The target is dTDP-4-dehydrorhamnose 3,5-epimerase, a bacterial enzyme of rhamnose biosynthesis. The site consists mostly of loops and mixes prolines and other nonpolar residues with charged ones.

Target sequence: MFERHKTSIPGCYQIQPNVRLDKRGQFVKTFHTEYFKKNKLETNFKEQYYSISKKGVLRGMHFQVPPFGHSKLVYCTAGAILDVALDLRKNSPTFLKHISLKLSADQANMIYLPEGLAHGFLSLEDATVIYNVSTVYKPEADLGILWSSIGMDWPDTQPKLSERDESFQSLEEFESPFEFRSYQQ

Starting minibinder, 94 residues: MRYNGKRLRAIYVPIDNRNPERRYGVLLLEDEDGNQYAFYAVLYRRELTIYFAIRPARGPNHPYEILKEIRITDPEEAEREFNRILRYLRRRFL

Here is the predicted structure of the unmutated complex.
Amino acid sequence: MFERHKTSIPGCYQIQPNVRLDKRGQFVKTFHTEYFKKNKLETNFKEQYYSISKKGVLRGMHFQVPPFGHSKLVYCTAGAILDVALDLRKNSPTFLKHISLKLSADQANMIYLPEGLAHGFLSLEDATVIYNVSTVYKPEADLGILWSSIGMDWPDTQPKLSERDESFQSLEEFESPFEFRSYQQ
Amino acid sequence: MRYNGKRLRAIYVPIDNRNPERRYGVLLLEDEDGNQYAFYAVLYRRELTIYFAIRPARGPNHPYEILKEIRITDPEEAEREFNRILRYLRRRFL
Repeated sequence: MFERHKTSIPGCYQIQPNVRLDKRGQFVKTFHTEYFKKNKLETNFKEQYYSISKKGVLRGMHFQVPPFGHSKLVYCTAGAILDVALDLRKNSPTFLKHISLKLSADQANMIYLPEGLAHGFLSLEDATVIYNVSTVYKPEADLGILWSSIGMDWPDTQPKLSERDESFQSLEEFESPFEFRSYQQ
Repeated sequence: MRYNGKRLRAIYVPIDNRNPERRYGVLLLEDEDGNQYAFYAVLYRRELTIYFAIRPARGPNHPYEILKEIRITDPEEAEREFNRILRYLRRRFL
């Protein structure tokens, strides 16, 4: 039903759903409670939304701080993006490191981010991106890190951003409230 | 520090008052049973909101539950109180 592929960042996964094709088009399940529970992924998404971005738009790097931190499930239903996750969890083996992953509607692949990662992307095409998050939007807790300060070689050096996203603090100036801890039952 | 008869200890005190969008202080606490608490003070659009929240020791996938929310909507009082909270956190935990 789904394939879960590890990334170098603990708890951050690429998820490949099964894509069914026929003469009408394609059918993709993007969430399944039993599968997500079995794989220790979030099963209680509280808010879902989408964005439409023109080629060359960059959004990020976004996160919410405690107590409103959340996990995310992100995928495209049109176009393609270069998706980026930045590990903000102190004591993580990948603290302050990032990964990038191409997400596309054609591949129907998804990225899953645990709480404590900042998320952003660069639109490689005009793209529609779906987000599922485990806590609702809290503007007072919704923070960001400047895209150009994370040490990534972005394929576009002059992307289009909102004024808010351009105004974020640098990674060097940010003191993270997230800690990497093993879950125990 | 105590809550519901249990001792709390600070495990992390991040303070970020350099963010041009908002200023904040966060105190993360843990009790002797492993339950996590978050105290979050944010000055946003000249209003101060203070949250106190708990997350049970069952793991990171459980969301915080908000136990207390306090709002100060007068801009001058909000800034004074926020600065007092930041000074307290720095003196006590840093």

None of these binders was made or assayed, so all structures and binding effects are predictions. Each design is compared with the baseline, the best design so far. Mutations always refer to the binder.

## Design 1

What happens when Y40N puts a small amide on strand 3?

Binding is predicted to weaken. Binder Tyr40 lies against target Val65, Pro67 and Ala141 and hydrogen-bonds to the Glu140 backbone. Asparagine bonds to the target's Pro66 backbone but keeps only Pro67 of the old partners, suggesting that it is too small for this surface.

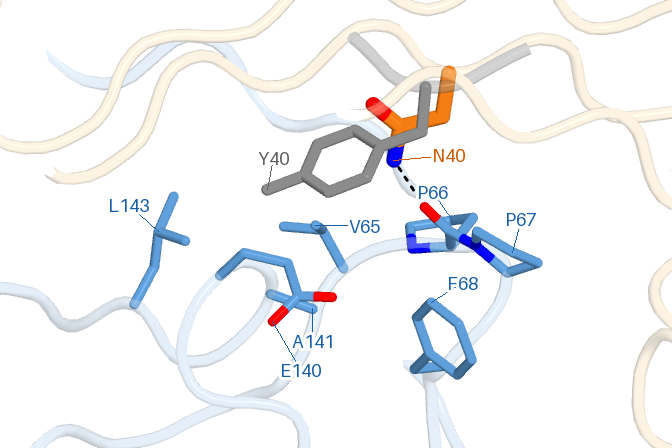
Y40N near target Val65, Pro67 and Glu140, with the old side chain gray, the new one orange and target residues blue. Dashes in these pictures mark polar contacts in a single prediction; the description keeps to bonds found in a majority of the models.

## Design 2

How does Y12R, on strand 1, fare?

It brings a large predicted gain and becomes the baseline. Arginine keeps tyrosine's contact with target Lys90 and its hydrogen bond to the Ser176 backbone, but loses the bond to Lys90 and puts like charges together. Elsewhere, binder Asn61 gains a hydrogen bond to target Tyr112, while binder Asp16 loses its bond to target Gln169. These contacts do not readily explain the gain.

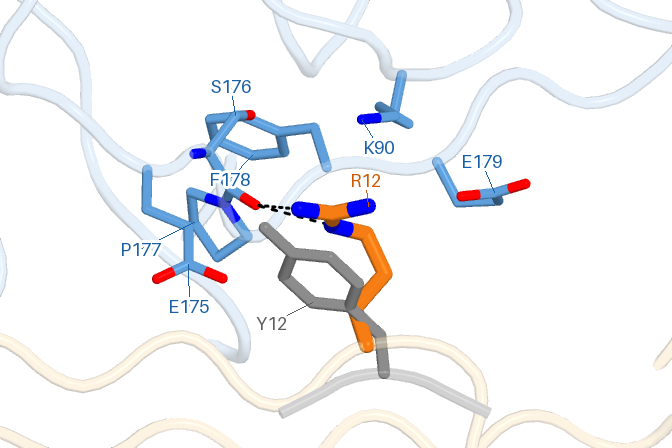
Y12R beside target Lys90, Ser176 and Glu179.

## Design 3

What does D16N/Q36V/A38V/Y44F do on strands 1 and 3?

The modelled interaction gets weaker. Binder Asn16 hydrogen-bonds to target Gln169, but the new valines give up contacts: position 36 only grazes target Arg181, and position 38 loses target Pro67. Lost packing may outweigh the new bond, though no single mutation can be blamed.

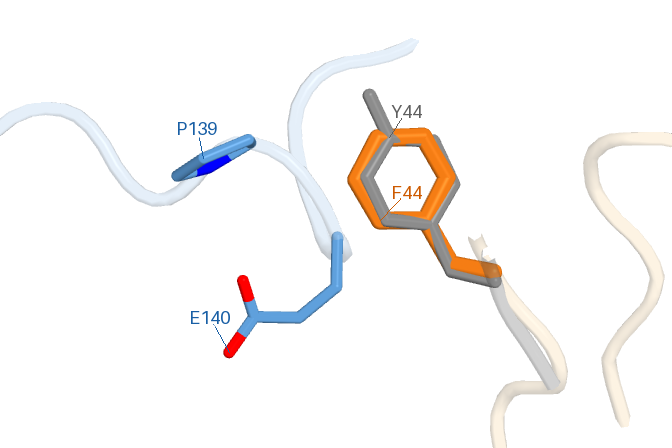
Y44F beside target Pro139 and Glu140.

## Design 4

What about Y44F alone?

Predicted binding is about the same, and the baseline stays. Either ring rests against target Pro139 and Glu140, so the hydroxyl seems dispensable and the previous loss probably came from the other mutations.

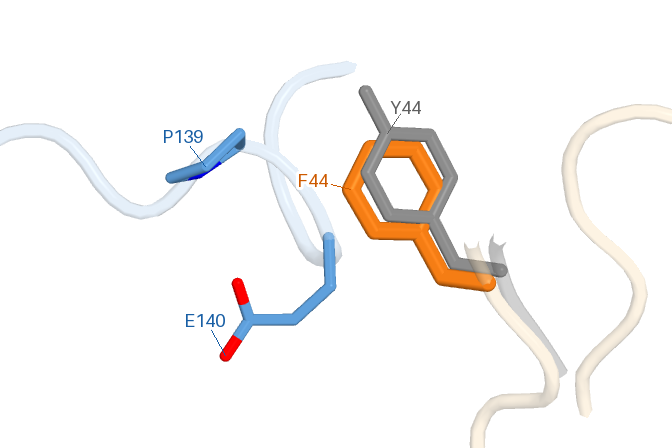
Y44F with target Pro139 and Glu140.

## Design 5

How does I11L/D16P/Y24W/R55A, spanning strands 1, 2 and 4, compare?

It is predicted to bind far more weakly. Alanine removes binder Arg55's salt bridge to target Glu115, and proline gives up a glancing contact with target Gln169. Binder positions 11 and 24 keep their partners, making the other mutations likelier causes.

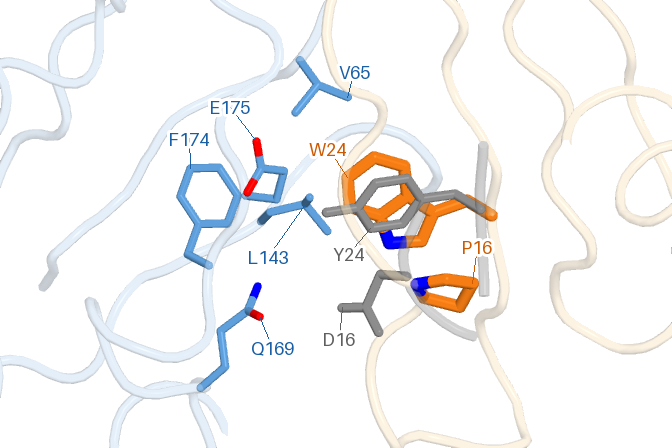
Y24W and D16P with target Leu143, Gln169 and Glu175.

## Design 6

What follows when R12K swaps one positive side chain for another?

The result is a predicted loss. Lysine forms a salt bridge with target Glu179 and a hydrogen bond to the Phe178 backbone, but leaves Lys90. Binder Ile11 and Asn61 also lose their contacts with target Glu179 and Tyr112, respectively. Charge alone apparently does not account for arginine's advantage.

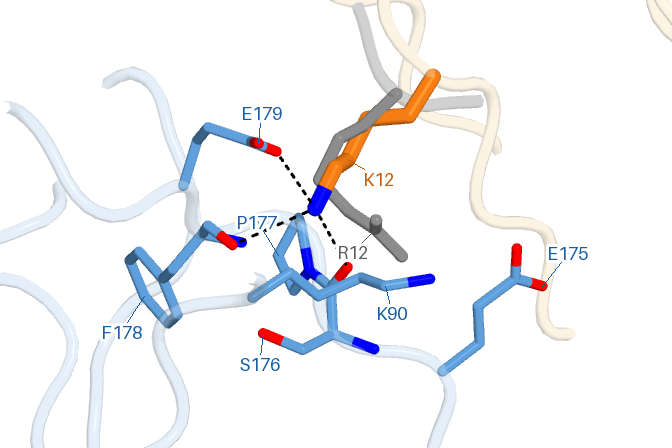
R12K among target Lys90, Ser176, Phe178 and Glu179.

## Design 7

What is the effect of R22M/V42I/R55N/G59V, spread over loops and strands?

This design is predicted to bind much worse. Binder Arg22 hydrogen-bonds to the backbone of target Pro139, Glu140 and Asp142, which methionine's side chain cannot do. Binder Asn55 bonds to target Arg181, but the salt bridge to Glu115 is gone. Either arginine could matter, though neither is tested alone.

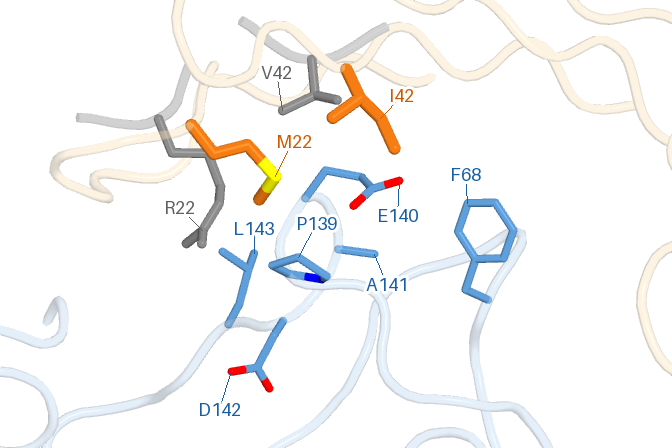
R22M and V42I near target Pro139, Glu140, Asp142 and Leu143.

## Design 8

How does the loop mutation R18H turn out?

It is predicted to weaken binding. Binder Arg18 hydrogen-bonds to the backbone of target Glu173, whereas histidine finds no lasting partner, probably because it is shorter.

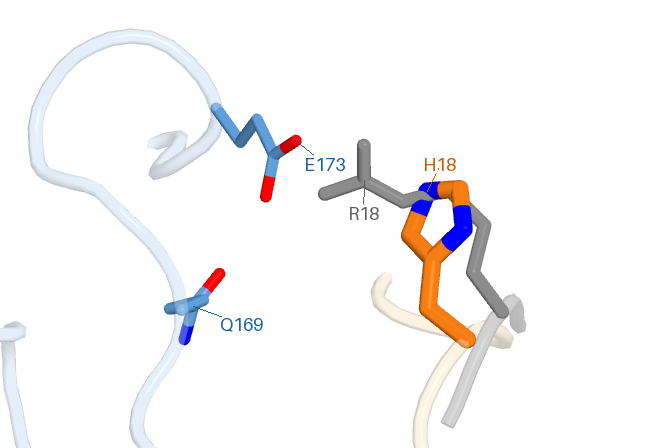
R18H with target Gln169 and Glu173.

## Design 9

What does D16P do by itself?

The modelled interaction gets much weaker. Aspartate only brushes target Gln169, but with proline, binder Pro14 also loses target Ser176, and binder Arg22 loses its bond to target Glu140. Proline restricts the backbone and lacks an amide hydrogen, so it may distort strand 1. That could explain much of design 5.

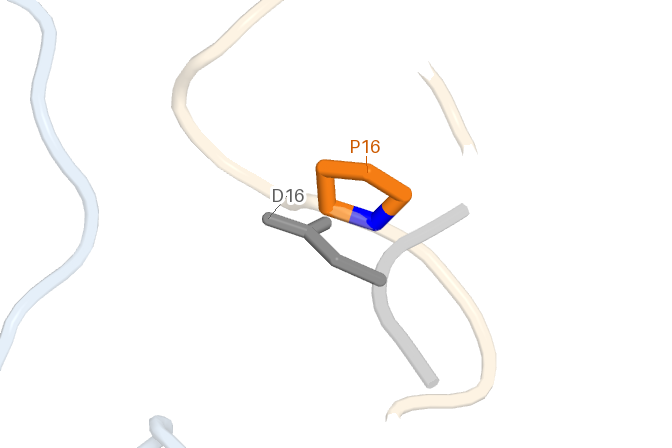
D16P with the old binder laid onto the new pose and no target residue close enough to draw.

## Design 10

What happens when Y64I replaces a ring in a binder loop?

A large predicted loss follows. Both side chains touch target Pro67, yet distant contacts shift: binder Ile11 and Pro14 lose packing along target residues 175 to 179, while binder Arg12 and Tyr24 gain backbone hydrogen bonds there. The ring may help set how the whole binder sits.

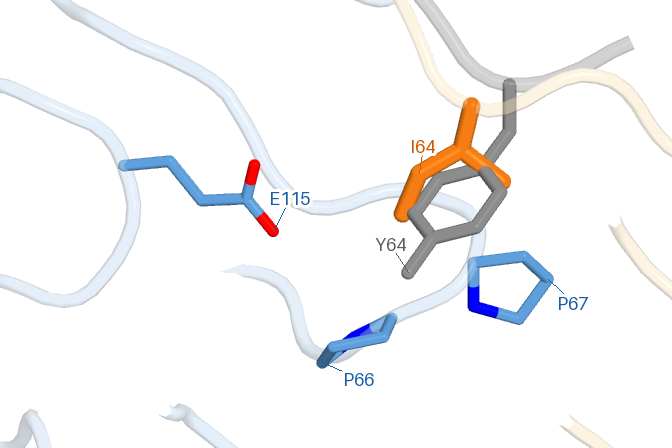
Y64I near target Pro66, Pro67 and Glu115.

## Design 11

How does I11V/R12E/Y40F/Y51L, on strands 1, 3 and 4, fare?

It is predicted to bind far worse, and its placement is too uncertain to read contacts from. Plausible causes include the negative charge at position 12, near target Glu179, and removal of binder Tyr51, which in the baseline touches target Pro67 and Phe68 and hydrogen-bonds to Glu140.

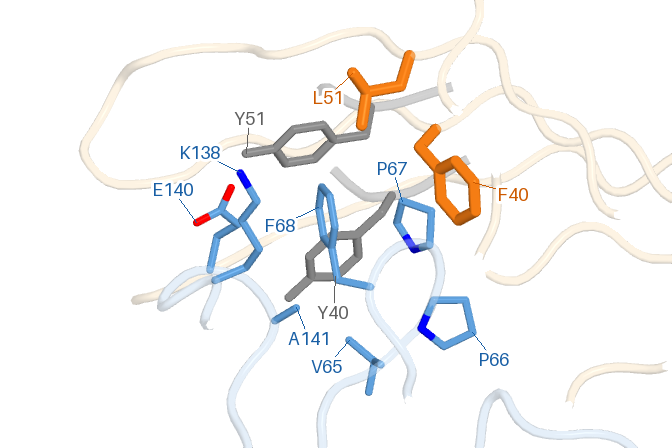
Y40F and Y51L with target Pro67, Phe68 and Glu140.

## Design 12

What comes of Q36K/Y40F/I54Y/L86R, in the strands and helix?

Predicted binding hardly changes, so the baseline stays. Binder Phe40 loses the hydrogen bond to target Glu140 but covers Val65, Pro67, Phe68, Glu140 and Ala141. Taken with Y40N, this suggests that the ring matters more than the hydroxyl. Binder Lys36 only skims target Arg181, and binder positions 54 and 86 make no persistent target contact.

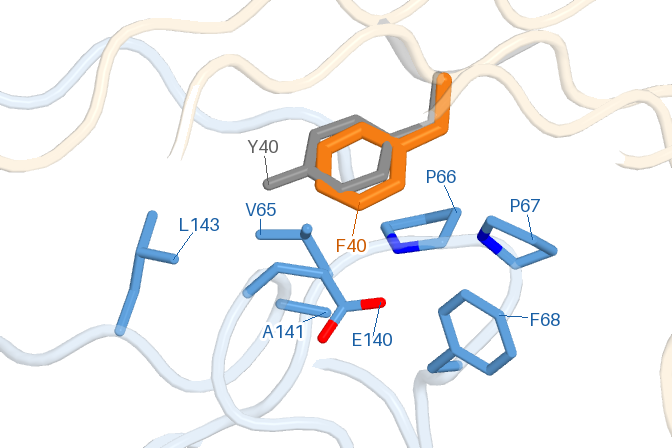
Y40F among target Val65, Pro67, Phe68, Glu140 and Ala141.

## Design 13

Where does I11T/R12H/E30D/A53V, all on strands, stand?

It is predicted to weaken binding greatly. Binder Thr11 nearly loses target Glu179, and binder His12 lacks arginine's bond to the target's Ser176 backbone. Binder Asp30 and Val53 keep their partners, target Arg181 and Pro67. Strand 1 may be responsible, but packing shifts elsewhere too.

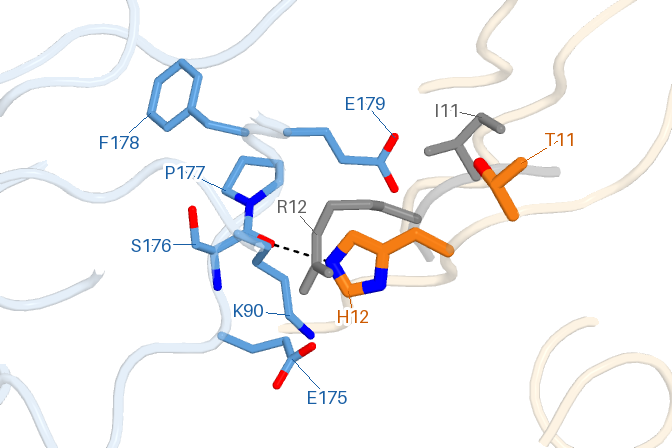
R12H and I11T near target Lys90, Ser176 and Glu179.

## Design 14

What does the extra carbon of V26I do on strand 2?

The design is predicted to bind more tightly, and V26I joins Y12R in the baseline. Isoleucine keeps valine's contact with target Pro177 and also reaches Val65, probably filling nonpolar space between them.

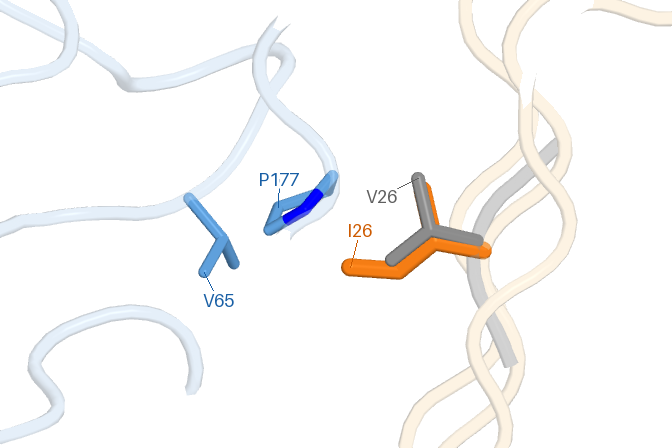
V26I with target Val65 and Pro177.

## Design 15

How does Y44F behave on this baseline?

The modelled interaction is essentially unchanged, and the mutation is not kept. The ring again meets target Pro139 and Glu140 with or without its hydroxyl.

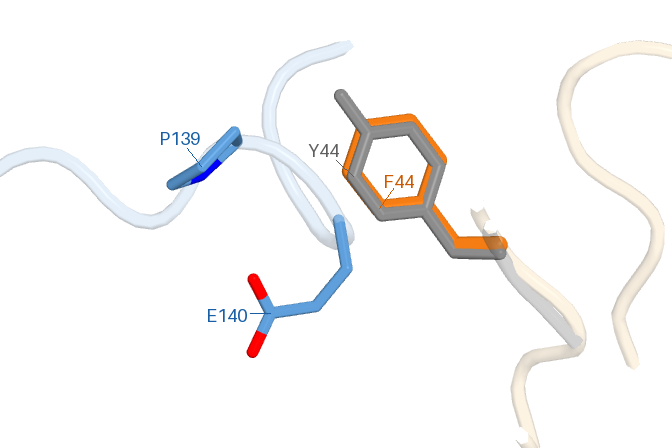
Y44F next to target Pro139 and Glu140.

## Design 16

What results from T49I on strand 4?

There is no clear predicted gain or loss, so the baseline holds. Unlike threonine, isoleucine settles against target Glu140, but an added contact need not improve a design.

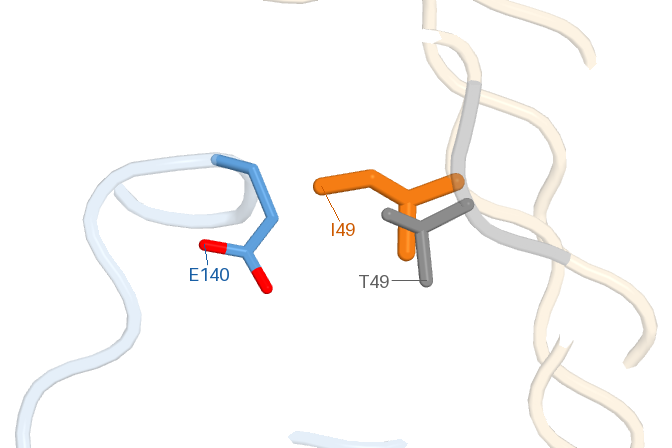
T49I beside target Glu140.

## Design 17

How does P14V/Y44F/T49I/G59R, across three strands and a loop, compare?

It is predicted to strengthen binding, and all four mutations are kept. Binder Val14 and Phe44 retain their predecessors' partners, while binder Ile49 and Tyr51 gain packing against target Glu140. Binder Arg59 has no stable target contact, but its neighbors Pro60 and Asn61 gain contacts with target Tyr183. Since Y44F and T49I are neutral alone, the gain may come from P14V, G59R or the combination.

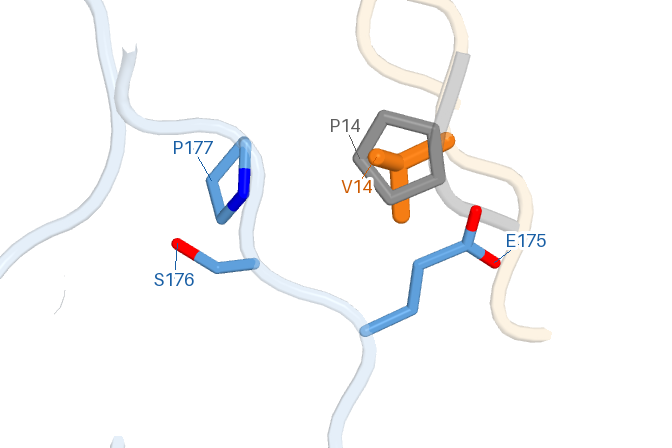
P14V near target Glu175, Ser176 and Pro177.

## What this target wants

The best design overall carries Y12R/P14V/V26I/Y44F/T49I/G59R and is predicted to bind far better than the start, with a confidently modelled interface.

Its sequence: MRYNGKRLRAIRVVIDNRNPERRYGILLLEDEDGNQYAFYAVLFRRELIIYFAIRPARRPNHPYEILKEIRITDPEEAEREFNRILRYLRRRFL

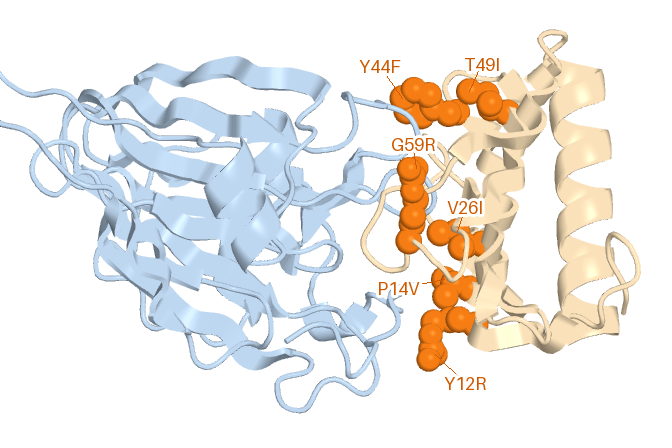
The whole complex, with the target pale blue, the binder pale orange and side chains that differ from the start as orange spheres.

The predictions favor aromatic rings at binder positions 40 and 64, and probably 51, around target Pro67, with isoleucine at binder position 26 spanning target Val65 and Pro177. They favor arginine at binder position 12, which in the best design forms a salt bridge with target Glu179, and at 18, which reaches the target's Glu173 backbone. Binder Arg22 and Arg55 also look worth keeping, although that evidence comes only from combined mutations. Binder position 44 accepts tyrosine or phenylalanine, and 49 accepts threonine or isoleucine.

The predictions disfavor proline at binder position 16, asparagine at 40, isoleucine at 64, and shorter substitutes for arginine at 12 and 18.